# Side-chain substitutions in a minibinder against a Ruminococcus thioredoxin

A tryptophan stands directly before the Cys-Gly-Pro-Cys motif that thioredoxins use to reduce disulfide bonds. It is the landmark of the site examined here, on a thioredoxin from an unclassified Ruminococcus, and the binder is a helical miniprotein of 68 residues. All structures and all changes in binding described below come from computation, and none has been measured.

Target sequence: MDEIELFAENFHEEVIDSELPVLIDFWAPWCGPCRAAAPAVAELAEELAELAEELAGRAKVCKVNVDEAPELASEFEVMNIPTFMVFKDGECIGREVGFRGKNSLTALLGL

Starting binder sequence: GEAELVAELSRLSDMAEPPAAEVTALIRKFREAAKNEKDREARKRYELYARYLLNEFGKMPGIPKELQ

Here is the predicted structure of the unmutated complex.
């Protein structure tokens, strides 16, 4: 399953209304550390999409390009990128500034 | 414009230790752009760009303390 791209227009439907926990990757193309983290985030998204694995369907992965959706970065006071946030039941339950590895993101999701 | 400043941001961001003078100049350009910008969302982008540079490179030798 591909990562879901977020904008102001779909944030509520994809994140607030989600029945699954949502990991949000706040990033930009010009951000070197963001590009370095991208393969691990994509691998996690693939693992969450696999129906035959324990993690399948347990969460979803979204991304916010801060150049294309600056209002979202502003709303959540994202001051550094990459920043990862986890939403569950419409509330932010975790935030991690900087990329510290795929396992750290799995833990942030509570998996 | 914004596109040219972002290209400069991308170039400096790809360096392990960009020249402090260039980082300083770019931070000031983004802050000036934010100050003059009437569009709220564009202003917030400029502020984010300046903050990114400061967070990534602000502790390097040669970066003025007053930028913090």
């Amino acid at each position: 399953m591909d990562e879901i791209e977020l904008f102001a227009e779909n944030f509520h439907e994809e994140v607030i209304d989600s029945e699954l926990p949502v990991l949000i990757d706040f990033w930009a193309p010009w951000c070197g550390p963001c590009r370095a983290a991208a393969p691990a985030v994509a691998e996690l998204a693939e693992e969450l999409a696999e129906l035959a694995e324990e993690l399948a369907g347990r969460a979803k992965v979204c991304k916010v390009n801060v150049d294309e959706a600056p209002e979202l970065a502003s709303e959540f006071e994202v001051m550094n990128i990459p920043t990862f946030m986890v939403f569950k039941d419409g509330e932010c339950i975790g935030r991690e500034v900087g990329f510290r590895g795929k396992n750290s993101l799995t833990a942030l999701l509570g998996l | 414009g914004e596109a040219e400043l972002v290209a400069e941001l991308s170039r400096l961001s790809d360096m392990a230790e960009p020249p402090a003078a260039e980082v300083t100049a770019l931070i000031r350009k983004f802050r000036e752009a934010a100050k003059n910008e009437k569009d709220r969302e564009a202003r917030k982008r400029y502020e984010l760009y300046a903050r990114y540079l400061l967070n990534e490179f602000g502790k390097m030798p040669g970066i003025p303390k007053e930028l913090q």

The tryptophan is the target's Trp30. Each round tests one substitution against the baseline, meaning the best design up to that point. The starting design is the first baseline, and it has no reliably modelled position on the target.

## Round 1: Arg45→Tyr

Arg45, in the binder's third helix, has no contacts that can be assigned while the pose is uncertain. Arg45→Tyr is predicted to weaken affinity for the target. The variant also lacks a dependable pose, so contacts cannot explain the loss. The arginine stays.

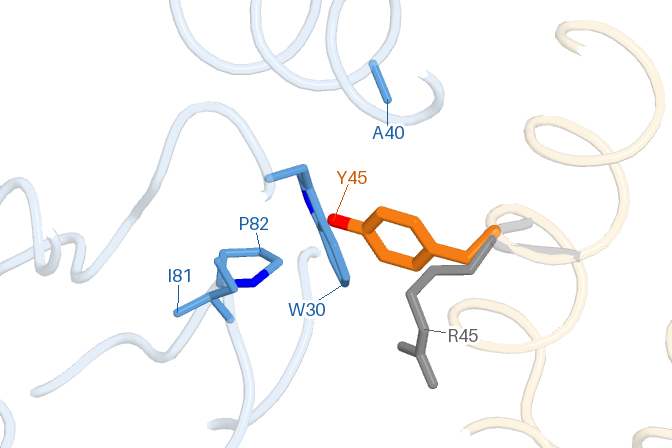
Arg45→Tyr with the old binder laid onto the new pose, near the target's Trp30, Ala40, Ile81 and Pro82; in the close-ups the old side chain is gray, the new one orange and target residues blue. In every panel, a dashed line is a polar contact in that particular model; the text goes by what most predictions agree on, which may be fewer bonds.

## Round 2: Ser10→Ala

Ser10 lies in the binder's first helix and likewise has no established partner. What Ser10→Ala produces in the prediction is essentially unaltered binding. The alanine grazes the target's Trp30, a touch that is probably too light to matter, and the baseline keeps its serine.

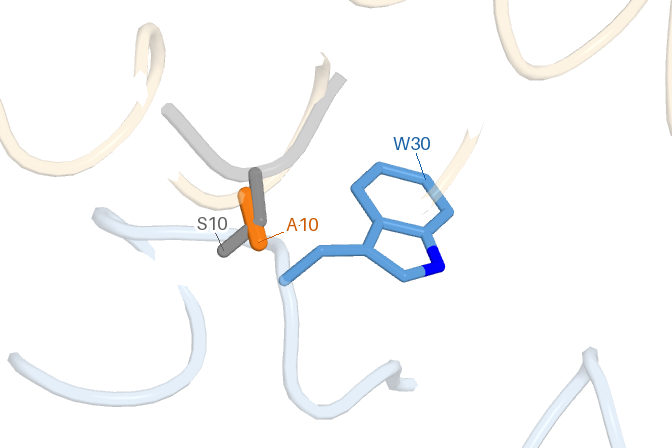
Ser10→Ala, shown with the target's Trp30.

## Round 3: Leu9→Phe

The neighbouring binder residue, Leu9, has no trustworthy contacts either. With Leu9→Phe, the modelled association with the target seems to deteriorate. The larger aromatic side chain does not settle the pose, which leaves the cause unclear. It is not adopted.

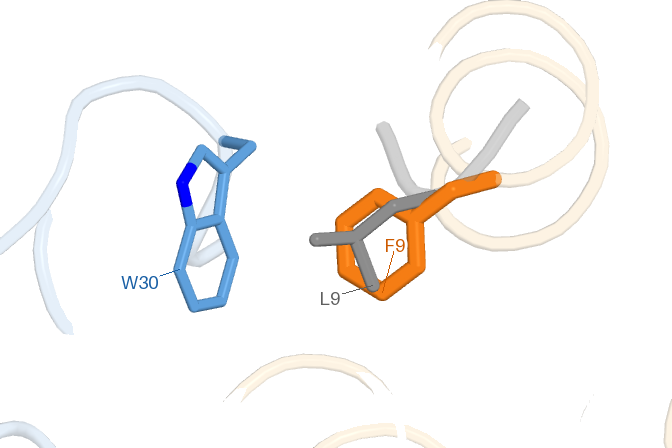
Leu9→Phe, shown with the target's Trp30.

## Round 4: Arg51→Phe

Arg51 sits in the binder's third helix, its partners still unknown. Arg51→Phe leaves predicted affinity about where it was. The placement remains uncertain after this exchange of a charge for a ring, so little can be inferred about the position. The starting design remains the baseline.

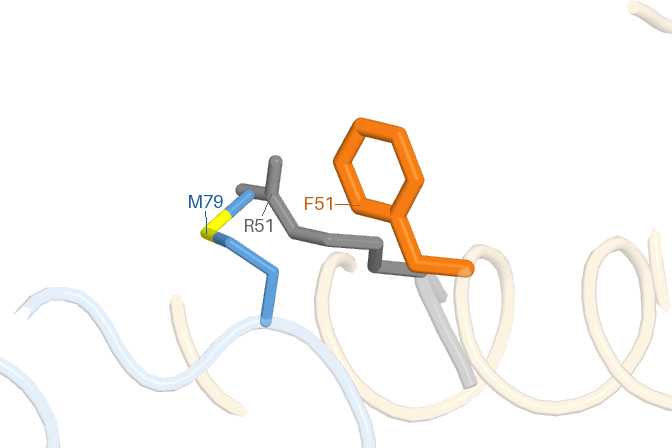
Arg51→Phe, shown with the target's Met79.

## Round 5: Tyr49→Arg

Tyr49, in the same binder helix, also has no assignable contacts. What Tyr49→Arg produces is far tighter predicted binding.

The new arginine lies against the target's Trp30 and forms a salt bridge with the target's Asp67. Arginine suits this pairing because its long, flat-tipped side chain can rest on an indole ring while offering a positive charge to a nearby carboxylate. Tyrosine could supply a surface for the ring but no charge for the acid. The combination probably anchors the binder in a defined orientation, and Arg49 enters the baseline.

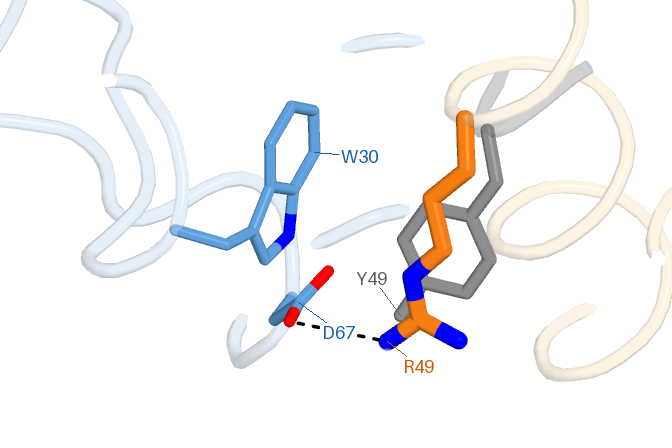
Tyr49→Arg, shown with the target's Trp30 and Asp67.

## Round 6: Leu48→Phe

In the new baseline, the binder's Leu48 rests against Trp30 and Val66 of the target. With Leu48→Phe, the computed association seems to improve.

Phenylalanine keeps both partners and extends to the target's Val78, Met79 and Ile81. These loop residues form a hydrophobic patch that the broad ring appears to fill more completely than leucine does. Elsewhere, the binder's Glu56 gains a hydrogen bond to the target's Asn80. The binder's Lys44 loses its hydrogen bond to the target's Ser74, and the binder's Tyr52 loses contact with the target's Cys31. The added nonpolar packing probably outweighs these losses, and Phe48 is carried forward.

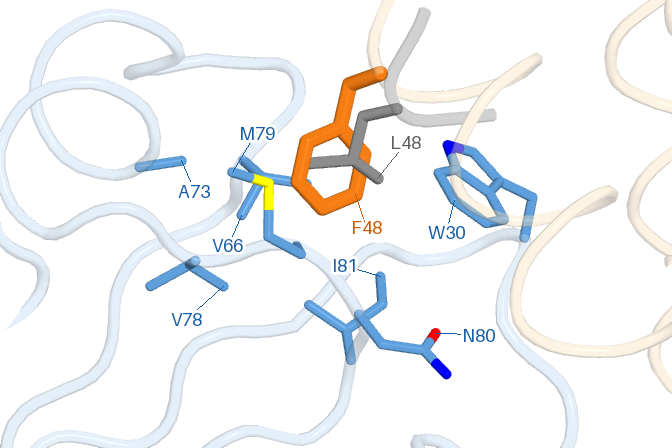
Leu48→Phe, shown with the target's Trp30, Val66, Ala73, Val78, Met79, Asn80 and Ile81.

## Round 7: Lys44→Leu

One helical turn earlier, the binder's Lys44 now only brushes Pro70, Glu71 and Ser74 on a target helix. Lys44→Leu is predicted to improve affinity.

Leucine settles firmly against those same residues. Nearby, the binder's Arg40 gains a salt bridge to the target's Glu71, and the binder's Glu41 also comes into contact with that glutamate. A lysine beside an acid might look well placed, but this one makes no salt bridge. A compact nonpolar side chain likely fits the proline ring and the adjoining helix surface better. Leu44 joins Phe48 and Arg49 in the baseline.

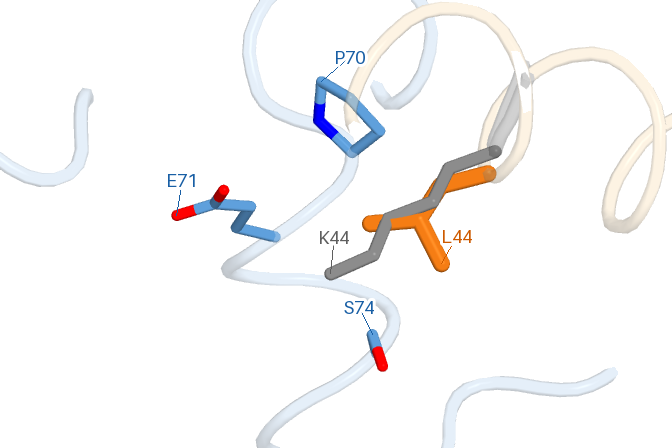
Lys44→Leu, shown with the target's Pro70, Glu71 and Ser74.

## Round 8: Arg45→Val

The binder's Arg45 now leans on the target's Asp67 and Pro70. What Arg45→Val produces is much the same predicted binding. Valine maintains both contacts, although the binder's Glu41 loses touch with the target's Pro70. The arginine is not salt-bridged to Asp67, so it may contribute mainly nonpolar surface that valine can also provide. The baseline is unchanged.

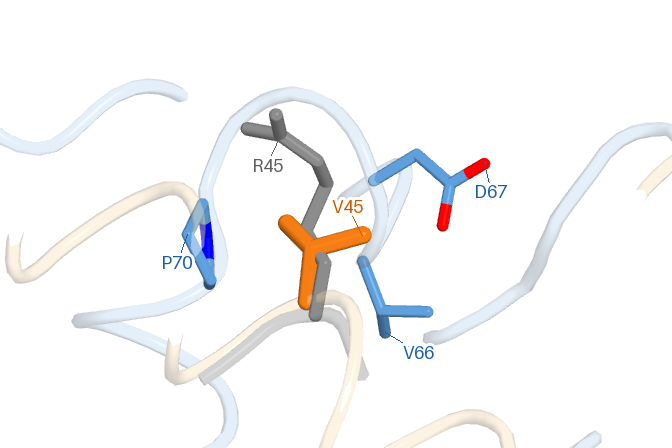
Arg45→Val, shown with the target's Val66, Asp67 and Pro70.

## Round 9: Arg28→Glu

Arg28 is in the binder's second helix and makes no persistent contact with the target. With Arg28→Glu, the modelled association seems to hold. The glutamate finds no lasting partner either, so the charge reversal is presumably too far from the interface to register. Arg28 is retained.

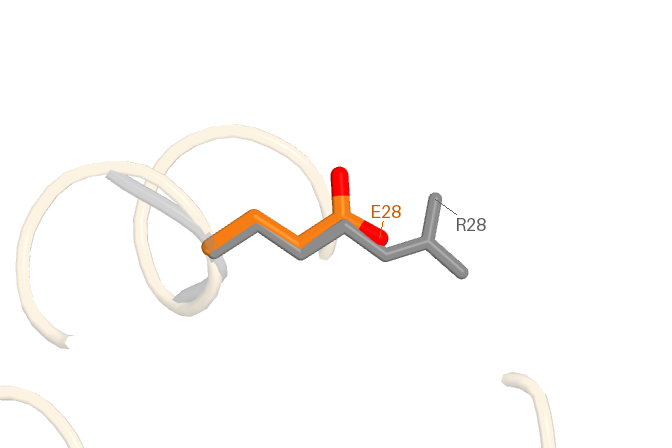
Arg28→Glu, with no target residue close enough to be drawn.

## Round 10: Leu9→Phe

This substitution returns in a baseline where the binder's Leu9 sits against the target's Trp30. Here Leu9→Phe is predicted to weaken affinity sharply.

Phenylalanine still touches the tryptophan, but the binder's Val6 and Ser10 no longer do, and the binder's Ser13 loses its hydrogen bond to the backbone of the target's Gly32. The bulkier ring probably pushes the first helix away from the active-site region, preserving its own contact at its neighbours' expense. The direction agrees with round 3, and Leu9 stays.

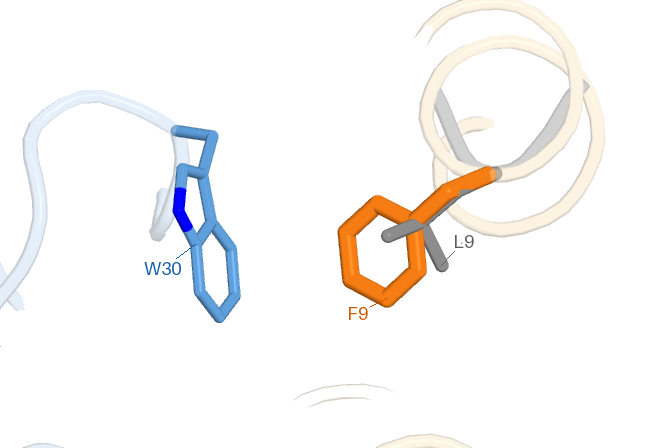
Leu9→Phe with the old binder laid onto the new pose, shown with the target's Trp30.

## Round 11: Glu56→Lys

Toward the end of the binder's third helix, Glu56 hydrogen-bonds to the target's Asn80. What Glu56→Lys produces is far weaker computed binding.

The lysine forms a salt bridge with the target's Glu77, but the binder adopts a different pose and the bond to Asn80 is gone. Glutamate can accept a hydrogen bond from an asparagine amide, whereas a charged lysine can only donate. The new ion pair apparently fails to compensate for the arrangement it displaces, and the substitution is dropped.

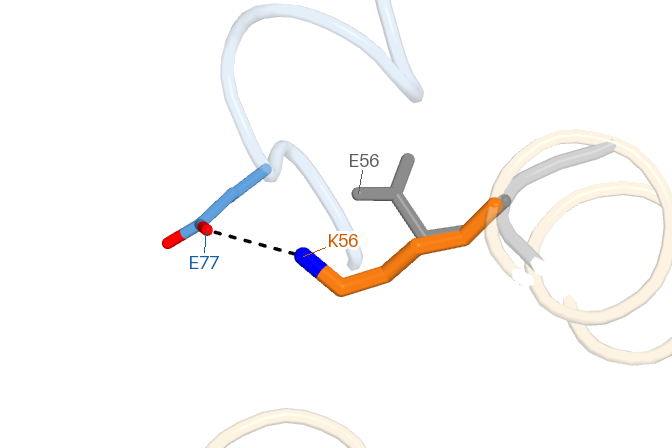
Glu56→Lys with the old binder laid onto the new pose, shown with the target's Glu77.

## Round 12: Ser10→Ala

The binder's Ser10 now lies against the target's Trp30. With Ser10→Ala, the predicted association again seems to hold steady. Alanine makes the same contact, which suggests that a small side chain suffices and the hydroxyl adds little. The baseline keeps Ser10.

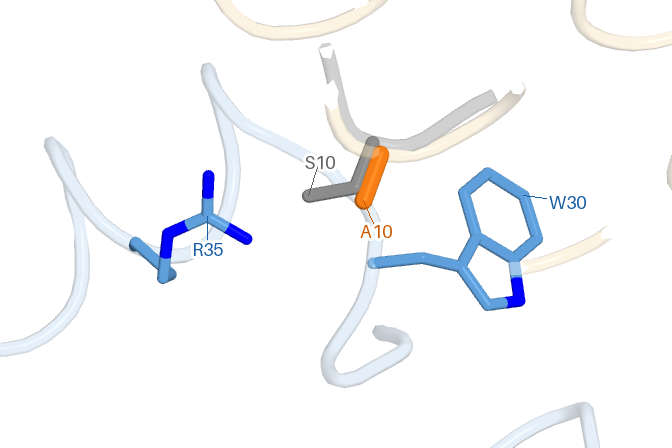
Ser10→Ala, shown with the target's Trp30 and Arg35.

## Round 13: Ser13→Asp

The binder's Ser13 hydrogen-bonds to the backbone of the target's Gly32, within the active-site motif. Ser13→Asp leaves modelled affinity roughly as it is.

Aspartate preserves the bond, as a short hydrogen-bond acceptor reasonably could, and the binder's Tyr52 regains contact with the target's Cys31. Across the interface, the target's Glu71 loses its salt bridge with the binder's Arg40 and its contacts with the binder's Glu41 and Leu44. These shifts may offset one another, or each may matter little. Ser13 remains.

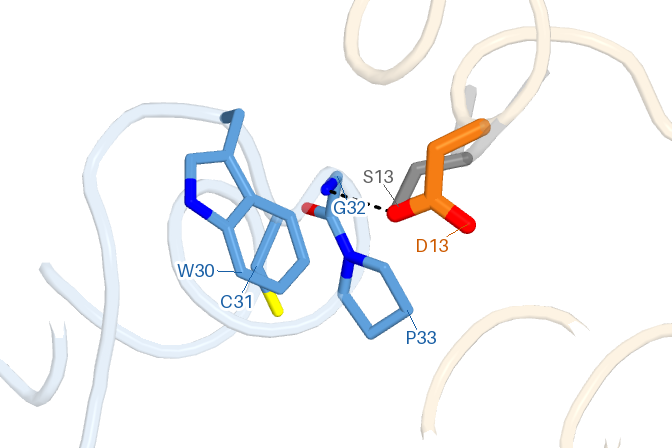
Ser13→Asp, shown with the target's Trp30, Cys31, Gly32 and Pro33.

## Round 14: Glu41→Thr

The binder's Glu41 touches the target's Pro70 and Glu71, bringing like charges close together. What Glu41→Thr produces is no appreciable change in predicted binding.

Threonine keeps both contacts, removes the repulsion and hydrogen-bonds to the target's Glu71. The binder's Arg45 gains a hydrogen bond to the backbone of the target's Asp67 but leaves Pro70, and the binder's Arg40 loses its salt bridge to Glu71. The local benefit may be cancelled by those losses, and the baseline stands.

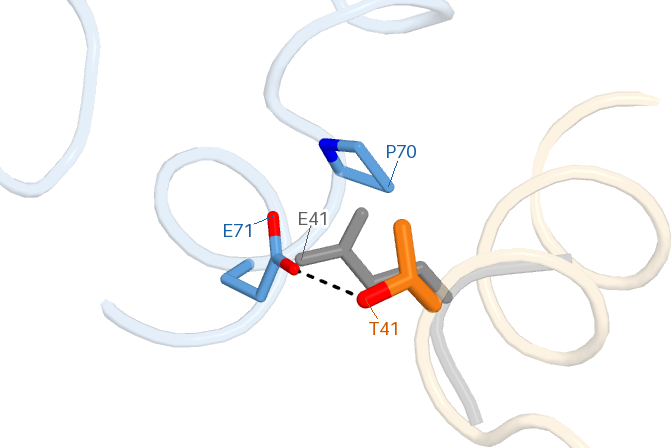
Glu41→Thr, shown with the target's Pro70 and Glu71.

## Round 15: Glu56→Leu

This round replaces the binder's Glu56, the hydrogen-bond partner of the target's Asn80, with a nonpolar residue. With Glu56→Leu, the computed association seems to worsen.

Leucine makes no lasting target contact. The binder's Ser13 gains a hydrogen bond to the backbone of the target's Trp30, while the salt bridge from the binder's Arg40 to the target's Glu71 disappears. Both leucine and lysine give up the bond to Asn80, making that a plausible shared cause of their predicted losses. Glu56 is kept.

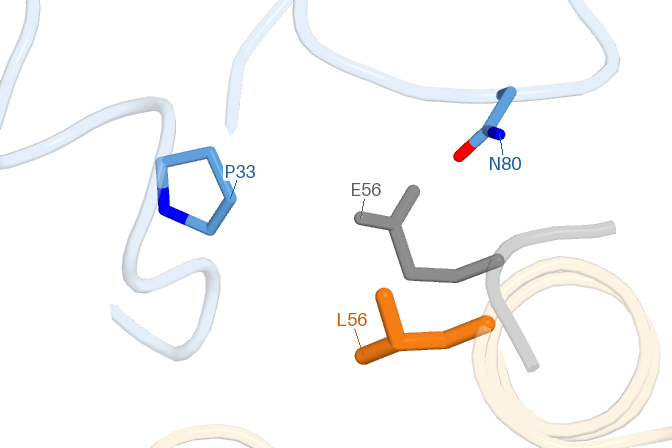
Glu56→Leu, shown with the target's Pro33 and Asn80.

## Round 16: Arg45→Ile

The binder's Arg45 still rests on the target's Asp67 and Pro70. Arg45→Ile is predicted to leave affinity about the same. Isoleucine retains both contacts, as valine does, so the positive charge appears dispensable. That tolerance need not extend to a large ring, since tyrosine fares worse in the poorly placed starting design. The substitution is not carried forward.

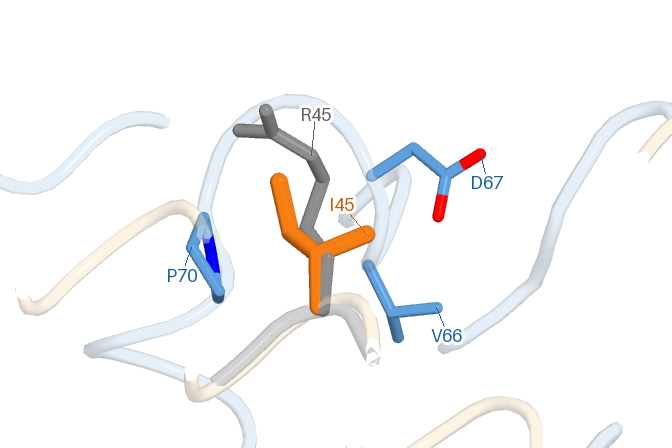
Arg45→Ile, shown with the target's Val66, Asp67 and Pro70.

## The design with Lys44→Leu, Leu48→Phe and Tyr49→Arg

The best design overall is the baseline reached in round 7, with all its substitutions in the third helix. It is predicted to bind far better than the starting design, and its interface is modelled with confidence.

Final binder sequence: GEAELVAELSRLSDMAEPPAAEVTALIRKFREAAKNEKDREARLRYEFRARYLLNEFGKMPGIPKELQ

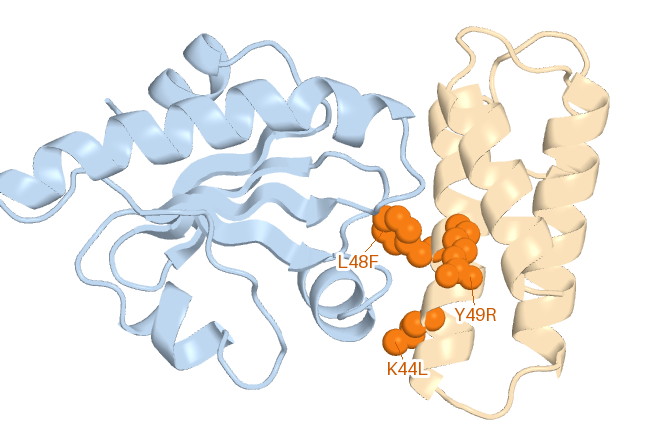
The whole final complex, with the target pale blue, the binder pale orange and the side chains that differ from the start as orange spheres.

## What the predictions favor on this target

The predictions favor a binder that surrounds the target's Trp30, here with Val6, Leu9 and Ser10 from the first helix and Phe48, Arg49 and Tyr52 from the third. The decisive choice is arginine at binder position 49, which joins contact with the ring to a salt bridge with the target's Asp67. Position 48 favors an aromatic side chain that reaches the target's Val66, Val78, Met79 and Ile81. Position 44 favors leucine over lysine against the target's Pro70, Glu71 and Ser74.

Polar contacts border this core. The models support keeping glutamate at binder position 56 for the target's Asn80, while either serine or aspartate at position 13 can bond to the target's Gly32 backbone. The binder's Asp14 pairs with the target's Arg35, and the binder's Asn55 bonds to the target's Met79 backbone, though neither is tested by substitution.

There is latitude for serine or alanine at binder position 10, glutamate or threonine at 41, and arginine, valine or isoleucine at 45. The predictions argue against phenylalanine at 9, lysine or leucine at 56 and, on less certain structural grounds, tyrosine at 45. Added bulk is favored where it reaches more hydrophobic surface, and disfavored where it seems to crowd neighbouring binder residues off the target's Trp30.